Nanobody mutations against a DUF4325 domain-containing protein

The target was a DUF4325 domain-containing protein from Pseudomonadota.

Target sequence: MKQSVVNVARDFSRYPAGRYLEDGPASGQAFRDKFLLPSLKEAKGLTIELDGTRGYGSSFLEEAFGGAVREGFAPATVTQTFTLISEDNSLVAEIHDYINHGSDPE

Starting nanobody, numbered sequentially along the chain: EVQLVESGGGLVQPGGSLTLSCAASGFTFSLYSMAWYRQAPGKKRELVAGIIGDSFPQYMDSVKGRFTISRDNAKNSVYLQMNSLRAEDTAVYYCAAADLDSAEWDYWGQGTLVTVSS

Here is the predicted structure of the unmutated complex.
Amino acid sequence: MKQSVVNVARDFSRYPAGRYLEDGPASGQAFRDKFLLPSLKEAKGLTIELDGTRGYGSSFLEEAFGGAVREGFAPATVTQTFTLISEDNSLVAEIHDYINHGSDPE
Amino acid sequence: EVQLVESGGGLVQPGGSLTLSCAASGFTFSLYSMAWYRQAPGKKRELVAGIIGDSFPQYMDSVKGRFTISRDNAKNSVYLQMNSLRAEDTAVYYCAAADLDSAEWDYWGQGTLVTVSS
Repeated sequence: MKQSVVNVARDFSRYPAGRYLEDGPASGQAFRDKFLLPSLKEAKGLTIELDGTRGYGSSFLEEAFGGAVREGFAPATVTQTFTLISEDNSLVAEIHDYINHGSDPE
Repeated sequence: EVQLVESGGGLVQPGGSLTLSCAASGFTFSLYSMAWYRQAPGKKRELVAGIIGDSFPQYMDSVKGRFTISRDNAKNSVYLQMNSLRAEDTAVYYCAAADLDSAEWDYWGQGTLVTVSS
């Protein structure tokens, strides 16, 4: 069976960076709005392949994934919707931390 | 060589409408994100609207509901339809492009002037 798949490097940017749209063409807001929110609104799972970029900015990751929580989706829903694929276990852990703290101040 | 050429600027009354065009060449247009920026006298250049990837439009709050960005990949062009224009929209409008390998908008046009005045 086939789940929808997004490869960040192939389908979005090899340089994901910046928090908001005005920060650049490959911001966390842009990734969240294009790929994450549609899956959450449709309640359809999405596999996200994270390897192949030249790295990830912390503001990018926090706005994309923590920002999904701020858009009104519970952390458990966001975690269950997105299957994160990476050889870097610390990257996956960092993203889950942003999801779990998406509603925290600062 | 990448070239972006804006056109369609001019003088328009408040409440009026204007369509800007940006003709692109020198790259595979459908693979690039495109944006419109503007710069008013004495101000920083600011994002107006963008199409991220092939067809995902995004707008800054100041223009949402009034401006529409679109692209025509067959004509290698991106457009900005501007309605309900206000004096604060007066600026030089720039077309910008970035590919998947860019964290920044790497290609810019020369700009087209829009003046909104009575």

All structures and changes in binding described here were computed predictions, and none was measured in the lab.

1. F56Y/L100Y changed two loops of the binder. In CDR2, F56 had rested against target D33 and K34. In CDR3, L100 had touched target S13 and made backbone hydrogen bonds to S13 and R14. The mutant ranked worse than the starting design, which remained the reference. It could not be placed on the target with confidence, so its contacts offered no explanation, and neither mutation could be singled out.

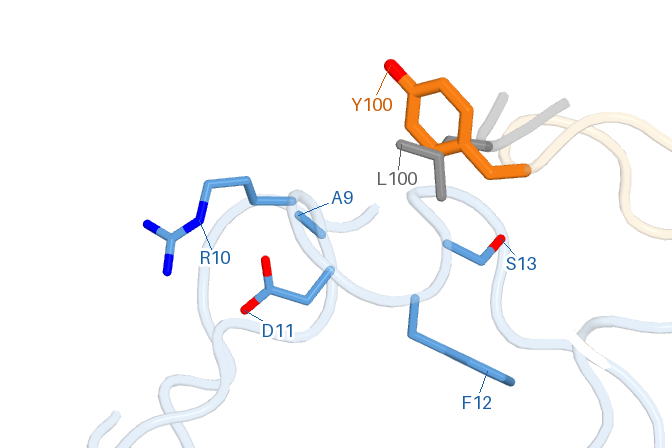
L100Y near target residues A9 to S13, with the old side chain in gray, the new one in orange and the target's residues in blue. The close-ups each come from a single predicted structure, whose polar contacts are dashed; only those that persist from model to model count as bonds in the text.

2. L100M replaced the same leucine, beside target S13 and R14, on its own. This mutant was expected to be a stronger binder and became the reference. M100 kept the backbone hydrogen bonds and lay against target R10, D11 and F12 as well as S13. The unbranched, flexible methionine probably followed this stretch of surface more closely than leucine could.

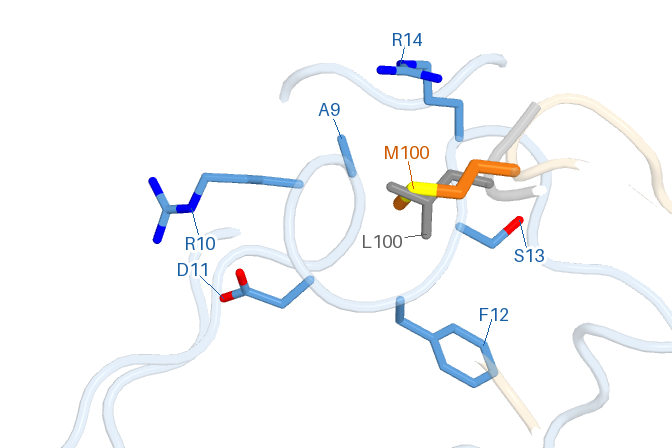
L100M with target residues A9 to R14.

3. F56W enlarged the binder ring that lay against target D33 and K34. It came out far behind in the prediction. W56 kept those neighbors and reached target A30, but binder Q58 lost A30 and binder I52 lost target F12. The bulkier indole may have made its new contact at the expense of the surrounding CDR2 packing.

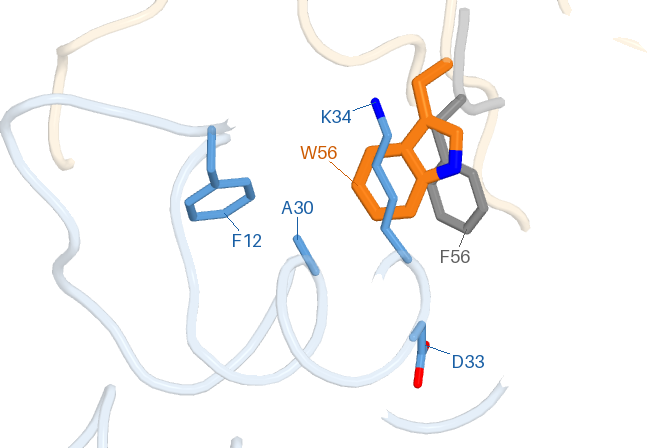
F56W with target F12, A30, D33 and K34.

4. W105L shrank the CDR3 side chain that had packed against target P25. The mutation was predicted to be strongly deleterious, and no reliable binding arrangement emerged. Aromatic faces pack well against proline rings, so leucine plausibly removed a surface that helped seat the binder.

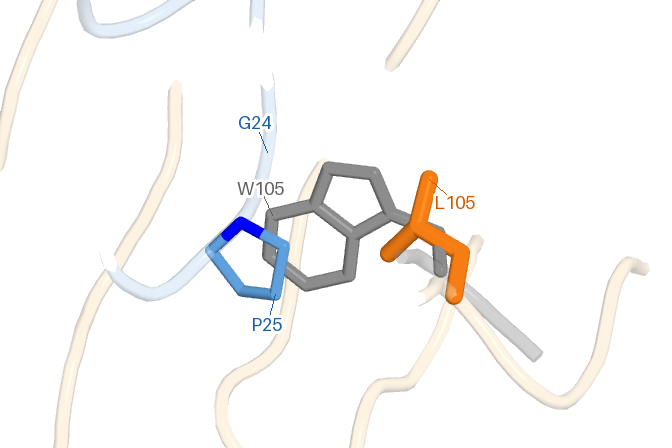
W105L laid onto the reference's pose, with target G24 and P25.

5. Q58M exchanged a CDR2 glutamine that had touched target L21 and A30. The mutant ranked better and became the reference, now carrying Q58M/L100M. M58 extended the contact to target Q29 and D33. Elsewhere, binder S33 met target P25, binder Y37 hydrogen-bonded to the backbone of target E22, and binder I52 traded target F12 for L21. Binder M100 gave up target R10 and its backbone bond to R14. A nonpolar chain probably suited the patch around L21 and A30 better than an amide did.

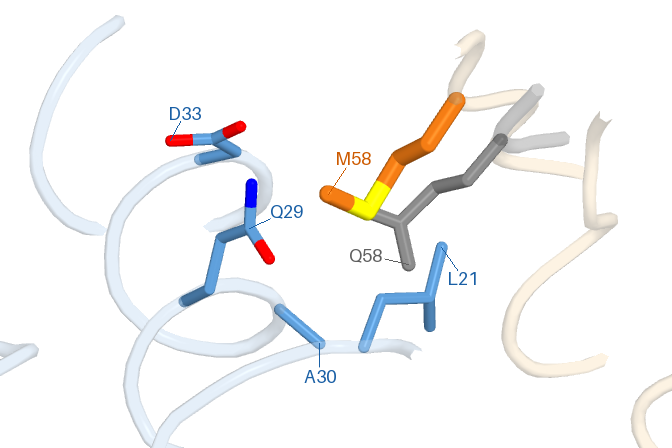
Q58M with target L21, Q29, A30 and D33.

6. A103W put a large ring in place of the CDR3 alanine next to target Y15. A much weaker binder was predicted. W103 touched target A17 instead of Y15, and binder D101 stopped packing against target R14. The indole may have been too large for the alanine's site, disturbing the adjoining part of the loop.

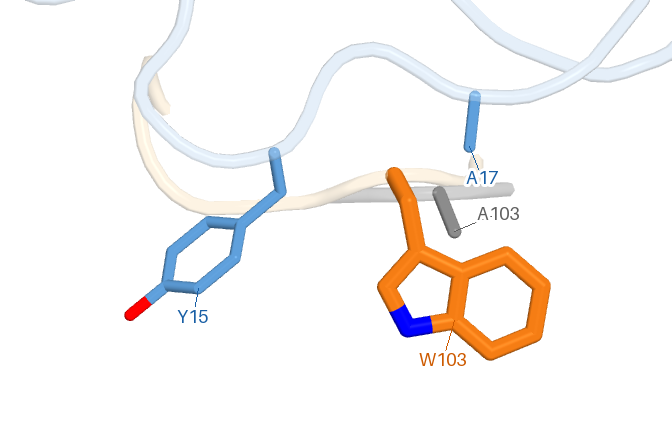
A103W beside target Y15 and A17.

7. F56M swapped the binder ring against target D33 and K34 for a flexible chain. It ranked far worse than the reference. M56 found no consistent partner on the target. Binder D54, S55 and M58 engaged target K34, D54 through a salt bridge, while M58 lost target Q29 and binder S33 lost target P25. A flat ring seemed to provide support that these new contacts could not replace.

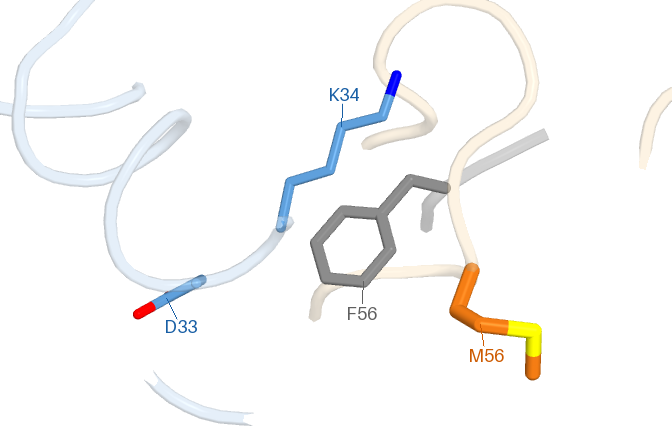
F56M beside target D33 and K34.

8. E104Y altered a CDR3 glutamate that had only grazed target D23, G24 and P25. The mutant came out behind in the prediction. Y104 stayed just as loosely associated with the same residues, so the larger ring added no real packing. The contacts did not explain the decline.

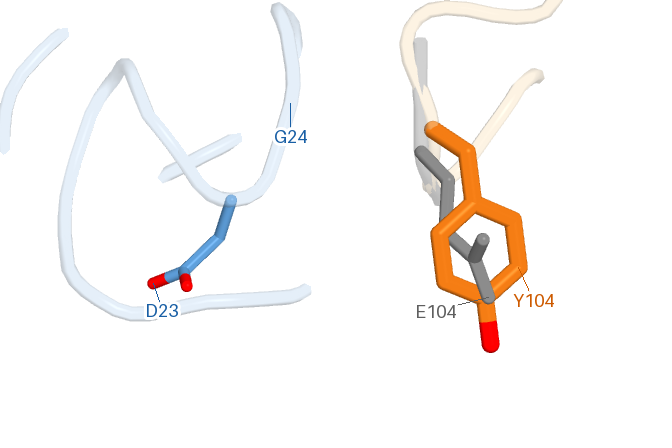
E104Y near target D23 and G24.

9. I52R introduced a long, charged side chain where the CDR2 isoleucine had sat against target L21, P25 and A30. This was predicted to be highly deleterious. R52 instead contacted target F12 and K34 and hydrogen-bonded to the F12 backbone. Binder D54 gained a salt bridge to K34 and binder M60 reached target E22, but binder M58 lost target Q29 and D33, and binder S33 lost P25. The loss of compact hydrophobic packing likely outweighed the polar gains.

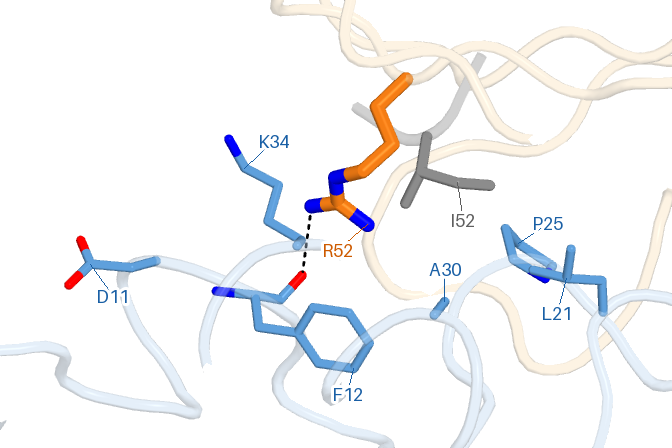
I52R among target D11, F12, L21, P25, A30 and K34.

10. F56Y, this time alone, added a hydroxyl to the binder ring beside target D33 and K34. The mutant was expected to be a much weaker binder. Y56 retained that packing and added a hydrogen bond to the D33 backbone, so the contacts gave no clear reason. One possibility was that the bond did not repay the cost of taking the hydroxyl out of water.

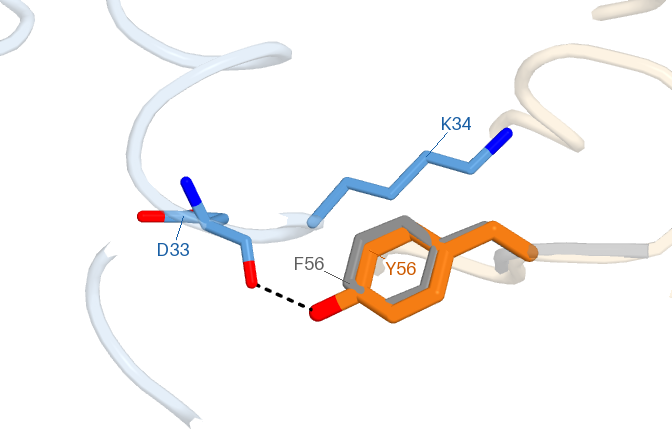
F56Y beside target D33 and K34.

11. G53S/E104D changed two peripheral binder residues: G53 had brushed target K34, and E104 had brushed target D23, G24 and P25. The pair ranked far worse. S53 hydrogen-bonded to K34, while D104 remained marginal. Binder M100 recovered its contacts with target R10 and R14 and binder M60 met target E22, but binder W105 lost its packing and hydrogen bond with target L21, and binder S33 lost P25. The binder may have shifted away from a better fit, though either mutation could have been responsible.

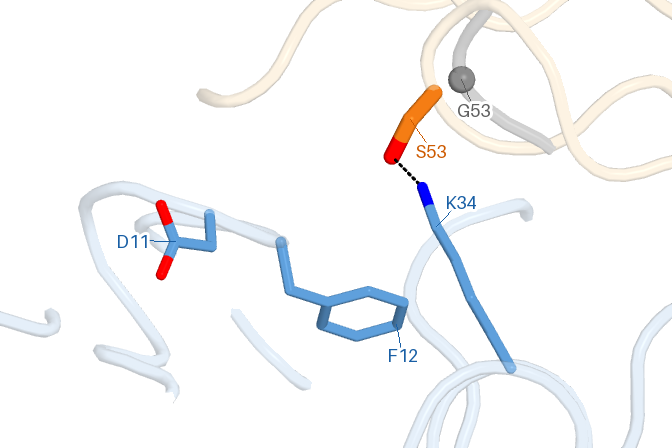
G53S with target D11, F12 and K34.

12. F56W again replaced the phenylalanine against target D33 and K34, now in a binder carrying M58. It came out behind the reference in the prediction. W56 once more added target A30, while binder I52 lost A30 and binder W105 stopped packing against target L21. As before, the larger ring appeared to compete with its neighbors for the same surface.

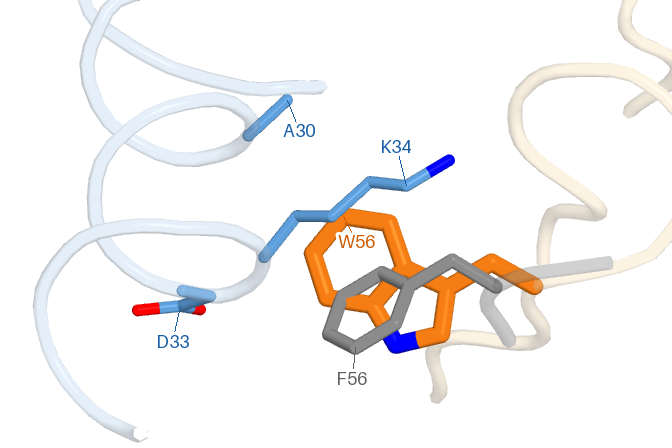
F56W with target A30, D33 and K34.

13. S102P replaced a CDR3 serine that had made only glancing contact with target P25 and A26. The mutation was predicted to be deleterious. P102 had no lasting contact with the target. Binder D101 moved its packing from target R14 to Y15, and binder A103 lost Y15. Proline restricts the backbone and may have reshaped the loop on either side.

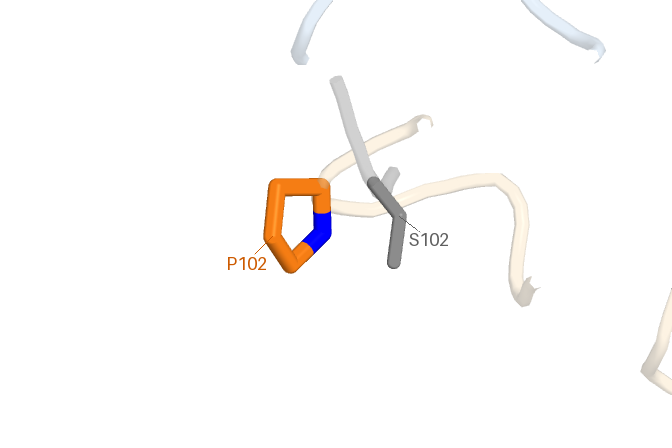
S102P, with no target residue close enough to be drawn.

14. M58E/M100K placed charges at two binder methionines. M58 had covered target L21, Q29, A30 and D33, while M100 had touched target F12 and made a backbone hydrogen bond to S13. The mutant fell far behind in the prediction. E58 kept only L21 and D33, bringing its negative charge close to that of D33. K100 retained the backbone bond but lost F12, and binder S33 and A103 lost target P25 and Y15, respectively. Repulsion and reduced nonpolar packing probably both contributed, in unknown proportions.

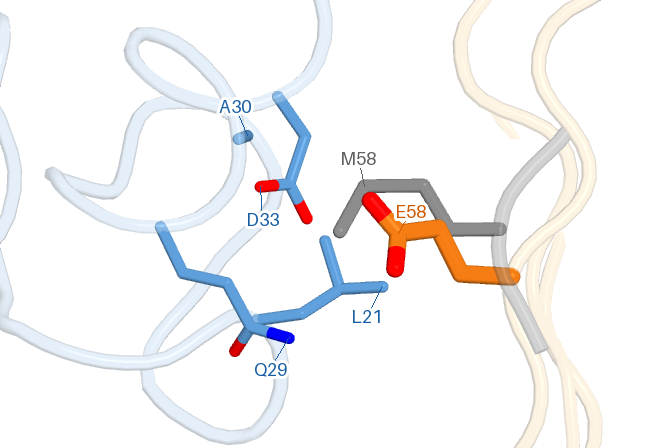
M58E with target L21, Q29, A30 and D33.

15. M58K put a positive charge at the binder position spanning target L21, Q29, A30 and D33. It ranked far worse. K58 formed a salt bridge with D33 and still touched L21, but no longer packed against Q29 or A30. Since even a complementary charge fared poorly, nonpolar coverage seemed to matter more here than charge pairing.

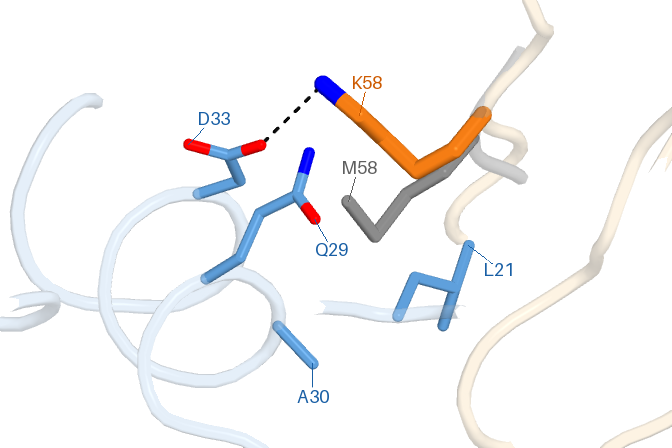
M58K with target L21, Q29, A30 and D33.

16. D101Y replaced the CDR3 aspartate that had engaged target R14 through packing, a salt bridge and a hydrogen bond to its backbone. The result was expected to be a far weaker binder. Y101 lay against target S13 and Y15 instead, while binder M100 lost its backbone bond to S13 and binder A103 lost Y15. The short acidic side chain had probably both paired with the arginine and held the neighboring loop residues in position.

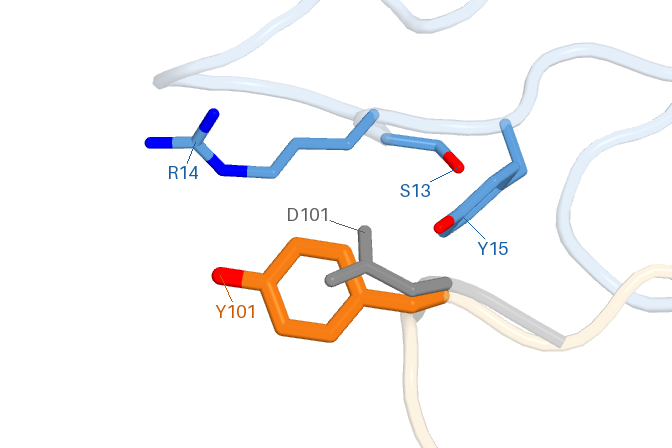
D101Y with target S13, R14 and Y15.

17. A103L/E104K changed adjacent CDR3 residues: A103 had packed against target Y15, and E104 had skimmed target D23, G24 and P25. The pair was predicted to be beneficial, and the mutant became the reference. L103 only grazed target Y15, A17, D23 and G24, and K104 stayed as peripheral as the glutamate. Binder D101 gained packing against Y15, while binder S33 lost P25. These contacts did not clearly explain the gain. Reversing the charge near target D23 may have helped, but neither mutation was tested alone.

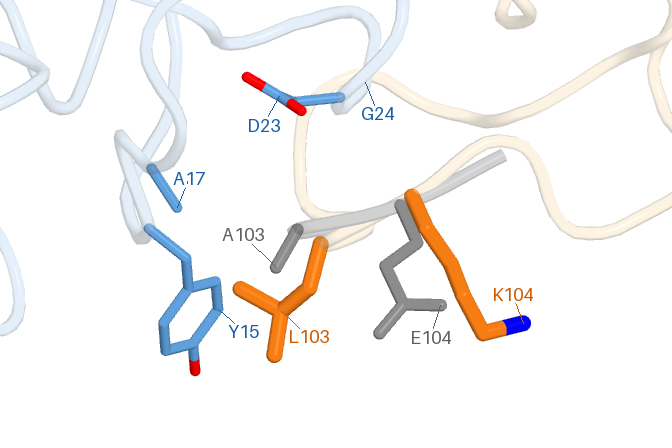
A103L/E104K with target Y15, A17, D23 and G24.

The best design overall carried Q58M/L100M/A103L/E104K. It ranked far better than the starting nanobody, and its interface was predicted with confidence.

Final sequence: EVQLVESGGGLVQPGGSLTLSCAASGFTFSLYSMAWYRQAPGKKRELVAGIIGDSFPMYMDSVKGRFTISRDNAKNSVYLQMNSLRAEDTAVYYCAAADMDSLKWDYWGQGTLVTVSS

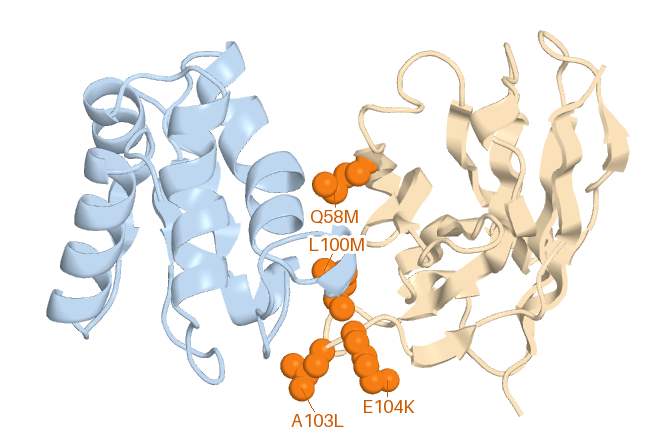
The whole final complex, with the target in pale blue, the binder in pale orange and the side chains that differ from the start as orange spheres.

Against this target, the predictions favored closely fitted nonpolar side chains in CDR2: isoleucine at 52 against target L21 and A30, phenylalanine at 56 against target D33 and K34, and methionine at 58 across target L21, Q29, A30 and D33. In CDR3 they favored a flexible methionine at 100 against target F12, P25 and A26, an aspartate at 101 paired with target R14, and a tryptophan at 105 over target L21, G24 and P25. Leucine at binder position 103 and lysine at 104 were favored as a pair. Binder A98 touched target P25, and framework residues Y37 and L47 held target E22, although these positions were never varied.

The predictions disfavored charged side chains at binder positions 52 and 58, every replacement tried for F56, leucine at 105, proline at 102, and the large aromatics tried at 101, 103 and 104. An added hydrogen bond or salt bridge was a poor guide on its own, and the better modelled designs preserved or extended the main nonpolar contacts while keeping binder D101 on target R14.